Client: What is the starting design, and how does it sit on its target?

Consultant: The target is F0F1 ATP synthase subunit delta from Campylobacter, possibly just one domain of it, and the binder is a 79-residue minibinder. Every structure and binding effect here is inferred by computation rather than observed.

Client: These are the sequences.

Target: MENIIARRYAKAIASRADINDFYQNLCILNSAFVLPKFKNIIESNEIKKERKMEFLDSFFDIKNSSFQNFLRLLIENSRLECIPQIVKELERQKDIKKKRF

Starting design: SEKEEEIERLKLKIIILKEFIRILEKLIELIREMSEDGGKSDEEAEENEEDIEELKKLKKLAKKLLKKAKKKLKELESQ

Consultant: The binder lays its first helix along the target. Its I15, I16 and E19 meet the target's Q24, C27 and I28. Further along, its F20, I23, L24, K26, L27, L30 and I31 cover a largely nonpolar surface that includes the target's A32, L35, F38, I41, F55 and F59. Salt bridges join binder R22 to target D61, binder E33 to target R51, and binder D51, on the second helix, to target K37.

Client: The first candidate is L27W. What does the leucine touch, and how does tryptophan fare?

Consultant: Binder L27 rests against the target's K37, F38 and F55. The mutation is computed to be strongly unfavorable, and the binder cannot be placed on the target with confidence. The broad, rigid double ring probably does not fit the space that leucine fills.

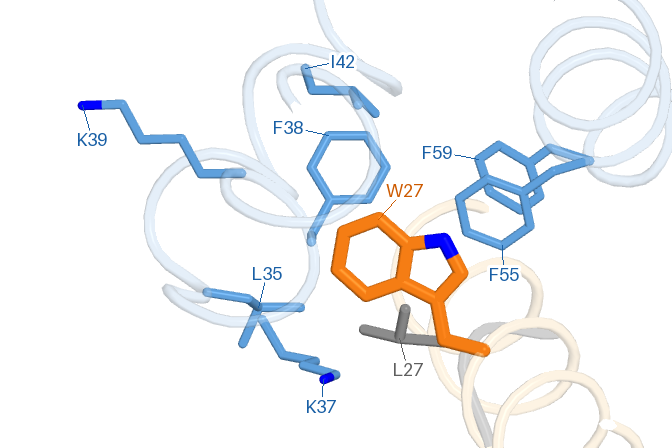
L27W is laid onto the earlier design's pose near target K37, F38 and F55, with the old side chain gray, the new one orange and the target's residues blue. In every panel, a dashed line is a polar contact in that particular model; the description keeps to bonds found in a majority of the models.

Client: What about M34D?

Consultant: Binder M34 only grazes target R51. This candidate comes out far behind in the prediction, with no reliable binding arrangement. So light a contact does not explain the loss, though aspartate is a poorer helix former than methionine and adds a charge that may be badly placed.

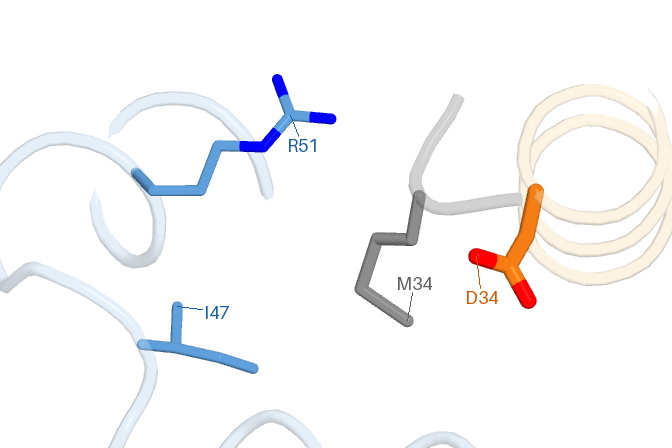
M34D is shown with target I47 and R51.

Client: And D37E?

Consultant: Binder D37 makes no consistent contact with the target. The mutation is predicted to be advantageous, so this becomes the best design so far. E37 forms a salt bridge with target R51, which already pairs with binder E33. The extra methylene likely brings the same negative charge within reach of the arginine.

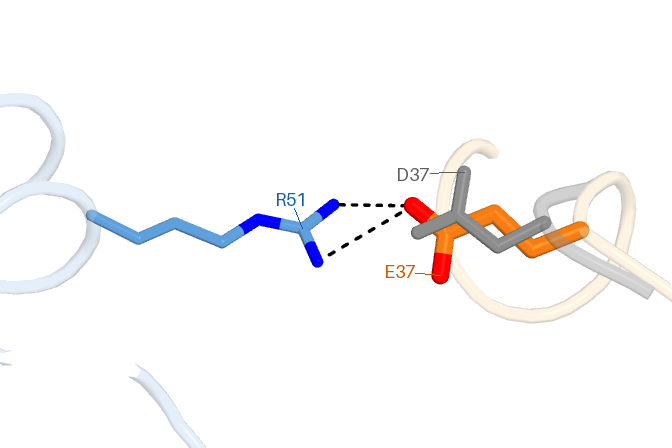
D37E is shown with target R51.

Client: With E37 in place, what does K26Q do?

Consultant: Binder K26 lies across the target's F55, S58 and F59. The candidate is inferior by the score, and lysine stays. Glutamine still reaches S58 and F59 but loses F55. Lysine's long hydrocarbon stem may be the better cover for these aromatic rings.

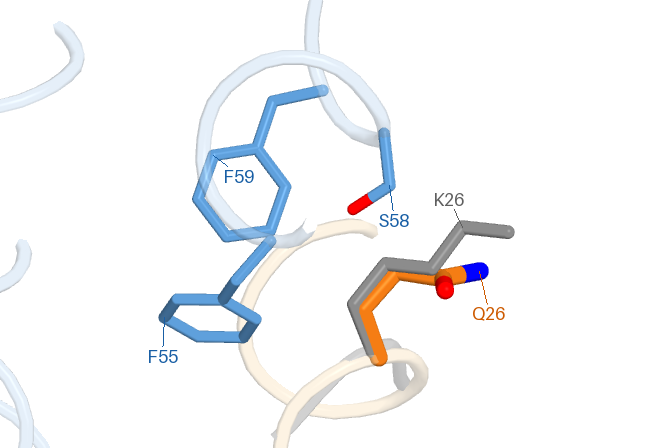
K26Q is shown with target F55, S58 and F59.

Client: How does I23A compare with the best design so far?

Consultant: Binder I23 sits in the middle of the interface, against the target's I28, A32 and F59. Alanine is predicted to be severely damaging, and the complex has no dependable geometry. A lone methyl group presumably leaves a hollow where isoleucine fills the space between nonpolar side chains.

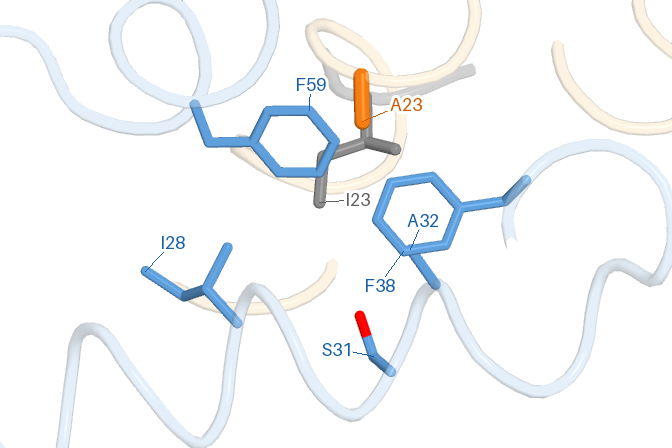
I23A is shown with target I28, A32, F38 and F59.

Client: What happens with F20W?

Consultant: Binder F20 leans on the target's S31 and L35. Tryptophan comes out behind in the prediction and is not kept. It holds on to target L35 and picks up V34, but gives up S31. The larger ring seems to shift along the surface, into a position that suits it less well.

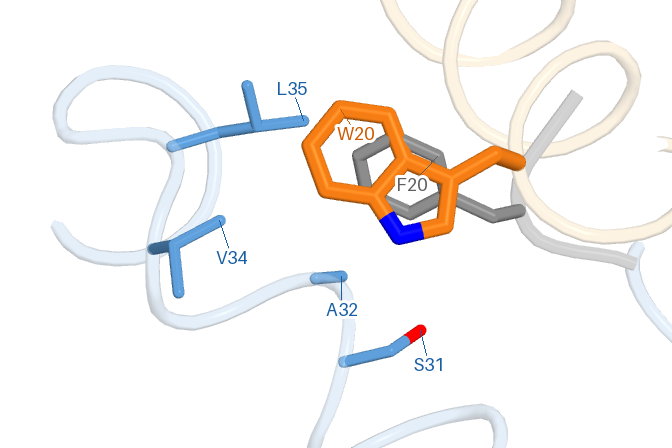
F20W is shown with target S31, V34 and L35.

Client: What do you make of L12W+I16M?

Consultant: Binder L12 has no regular partner on the target, and I16 at this stage just brushes target S31. The pair is computed to be favorable, and both mutations join E37 in the best design so far. W12 now lies against target Q24, M16 against target C27 and I28, and binder I23 gains target F38. A large ring and a flexible, unbranched chain plausibly extend the covered surface at this end of the helix. Since they arrive together, neither can be credited alone.

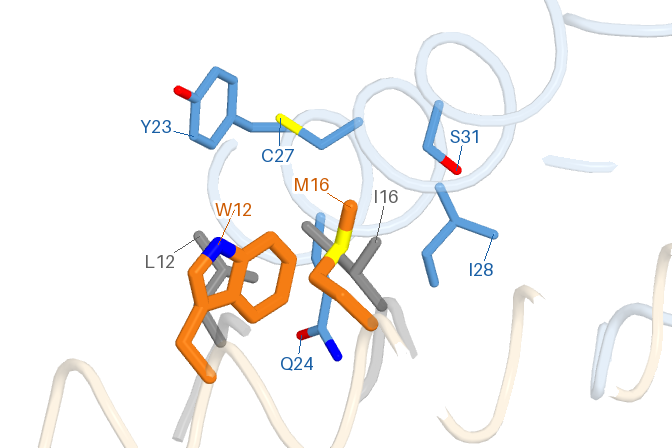
L12W+I16M is shown with target Y23, Q24, C27, I28 and S31.

Client: Where does E19G land?

Consultant: Binder E19 presses against target I28. The candidate is far superior by the score and becomes the best design so far. Glycine itself hardly meets I28, but binder W12 gains target Y23, and binder I15 picks up target Q24, a contact also present at the start. Glycine usually costs a helix some stability, so I infer that removing a charged side chain beside a nonpolar one lets the neighbors settle more snugly. Whether losing the charge or the bulk matters more is unresolved.

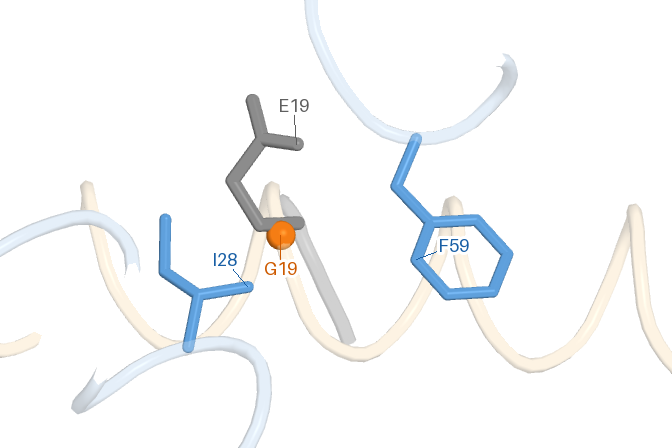
E19G is shown with target I28 and F59.

Client: On that background, what about L30M?

Consultant: Binder L30 contacts the target's I41 and F55. Methionine is predicted to be tolerated, with no real gain, so leucine remains. M30 keeps both partners and also reaches target R51. Either nonpolar side chain apparently covers this patch adequately.

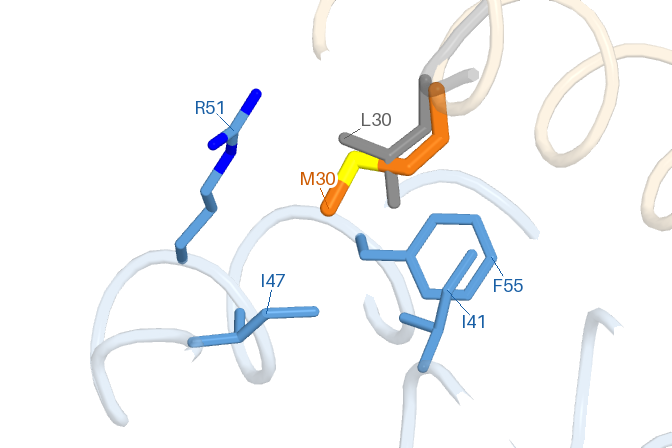
L30M is shown with target I41, R51 and F55.

Client: How does I14V+I23V turn out?

Consultant: Binder I14 does not engage the target, while I23 now touches the target's I28, A32, F38 and F59. The pair comes out level in the prediction and is not adopted. V14 remains uninvolved. V23 retains target A32 and F59 but loses I28 and F38, and binder F20 gains target V34. Unlike alanine, valine may keep enough branched bulk to support the center.

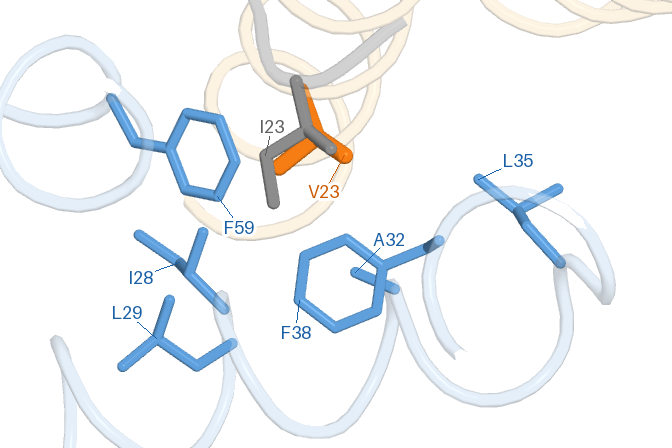
I23V is shown with target I28, A32, F38 and F59.

Client: What is the prediction for K26T?

Consultant: Binder K26 still spans the target's F55, S58 and F59. Threonine is computed to be unfavorable. It touches both rings and forms a hydrogen bond to target S58, so the contacts alone do not account for the drop. A short, beta-branched residue may cover the rings less fully and suit the helix less well.

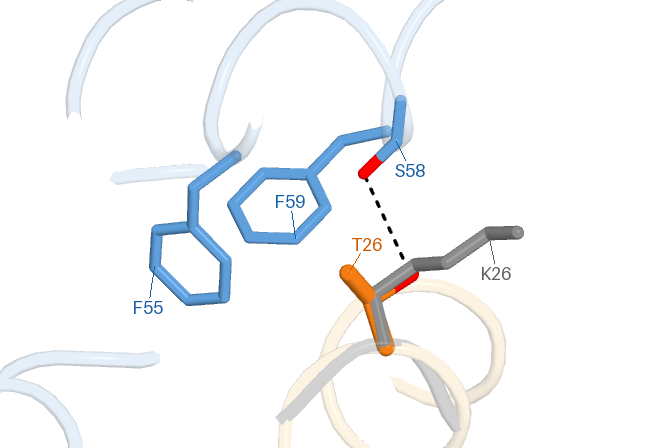
K26T is shown with target F55, S58 and F59.

Client: And L27Y?

Consultant: Binder L27 has its original partners, the target's K37, F38 and F55. Tyrosine is about equal by the score, so leucine stays. Y27 contacts target L35, F38, I41 and F55, and makes hydrogen bonds to the backbone of target P36, K37 and F38. Binder E47 gains a salt bridge to target K37, while binder D51 and E54 meet target K37 and P36, respectively. However, binder I23 loses target F38, K26 loses target F55, and I31 loses target K37. Gains and losses appear to cancel. The site thus seems able to take a ring, provided it is narrower than tryptophan's.

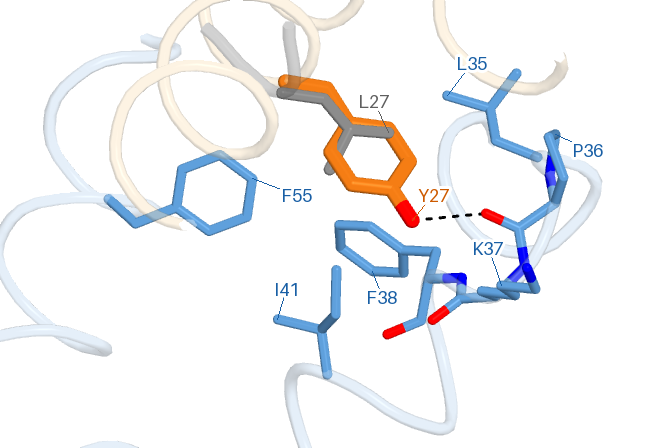
L27Y is shown with target L35, P36, K37, F38, I41 and F55.

Client: What does L30M+E37R give?

Consultant: Binder L30 touches target I41 and F55, and binder E37 pairs with target R51. The combination is computed to be neutral, and the best design so far stands. M30 reaches the target's I41, I47, R51 and F55, while R37 finds no lasting partner. Methionine's wider contact might offset the lost salt bridge, or that bridge may matter less in this background.

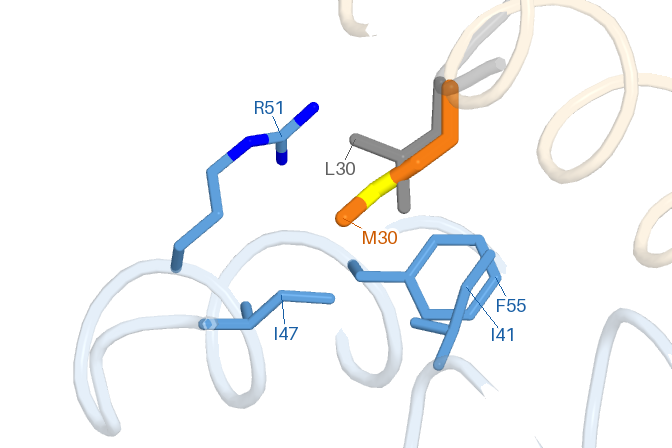
L30M is shown with target I41, I47, R51 and F55.

Client: At the same position, how does L30D do?

Consultant: The starting point is again binder L30 against target I41 and F55. Aspartate comes out far behind in the prediction. It makes only glancing contact with those residues, and binder E33 and E37 both lose their salt bridges to target R51. A short, charged group is likely a poor match for this oily patch, and the disturbance seems to spread to its neighbors.

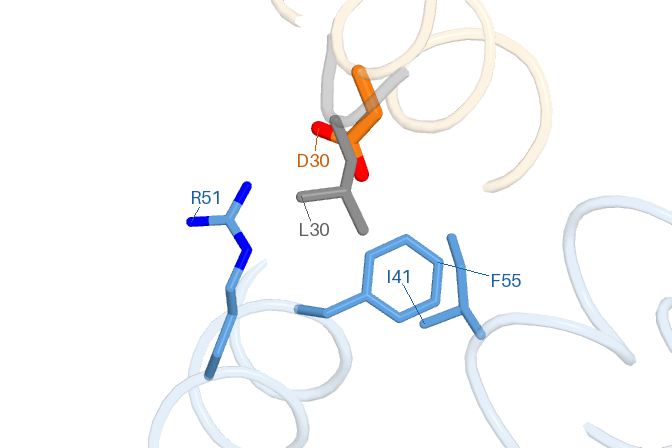
L30D is shown with target I41, R51 and F55.

Client: What about D51W, on the second helix?

Consultant: Binder D51 by now only skims target K37. The mutation is predicted to be tolerated without benefit and is not carried forward. W51 rests on target P36 and K37, while binder L27 loses target K37. That looks like one contact traded for another at the edge of the interface.

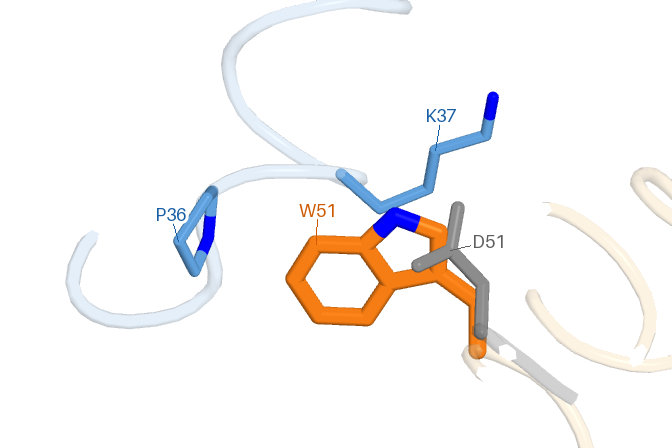
D51W is shown with target P36 and K37.

Client: How does K26Q+E54D fare?

Consultant: Binder K26 covers the target's F55, S58 and F59, and binder E54 has no persistent contact. This candidate comes out about even in the prediction, so neither mutation is kept. Q26 touches the same residues as lysine and adds a hydrogen bond to target S58, while D54 stays out of the interface. Keeping target F55 may be why glutamine does better than before, but both the background and the accompanying mutation differ.

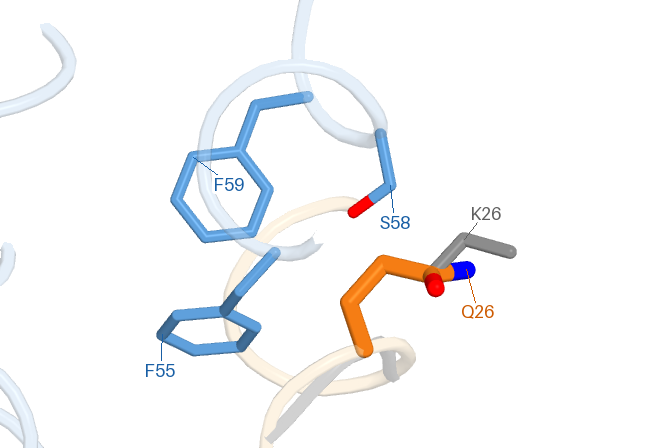
K26Q is shown with target F55, S58 and F59.

Client: What happens with I23Y?

Consultant: Binder I23 nestles among the target's I28, A32, F38 and F59. Tyrosine is predicted to be highly damaging, and no trustworthy placement of the binder emerges. Its ring and hydroxyl are probably too large and polar for this pocket. Taken with alanine and valine, that suggests a narrow range of acceptable sizes.

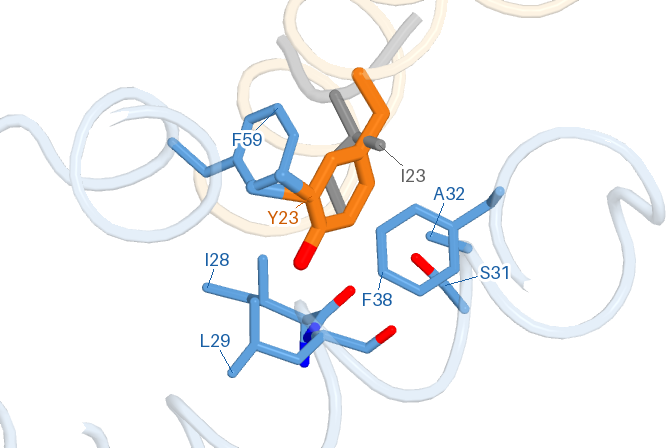
I23Y is shown with target I28, A32, F38 and F59.

Client: Which design is best overall?

Consultant: The one carrying L12W+I16M+E19G+D37E. It comes out far ahead of the starting design in the prediction, and its interface is modelled with confidence.

Final design: SEKEEEIERLKWKIIMLKGFIRILEKLIELIREMSEEGGKSDEEAEENEEDIEELKKLKKLAKKLLKKAKKKLKELESQ

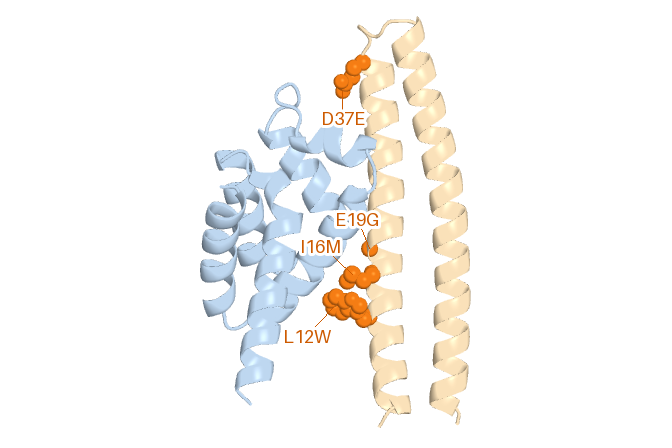
The whole final complex is shown with the target pale blue, the binder pale orange and the side chains that differ from the start as orange spheres.

Client: So what does this target want from a binder?

Consultant: The predictions favor a helix whose nonpolar face is carried by binder positions 23, 27 and 30. Position 23 needs a medium, branched side chain near target A32 and F59, either isoleucine or valine. Position 27 takes leucine or tyrosine against target F38 and F55, and position 30 takes leucine or methionine against target I41 and F55.

Around that core, they favor phenylalanine at binder position 20 and lysine at 26, where glutamine holds up only in one setting. Toward target Y23 through I28, they favor binder W12 and M16 together, with glycine rather than glutamate at 19. Near target R51, glutamate at 37 is preferred to aspartate, though that salt bridge does not appear essential.

The predictions argue against alanine or tyrosine at binder position 23, tryptophan at 20 or 27, threonine at 26, and aspartate at 30 or 34. Extra contacts alone do not ensure better predicted binding, since they often come at the cost of others.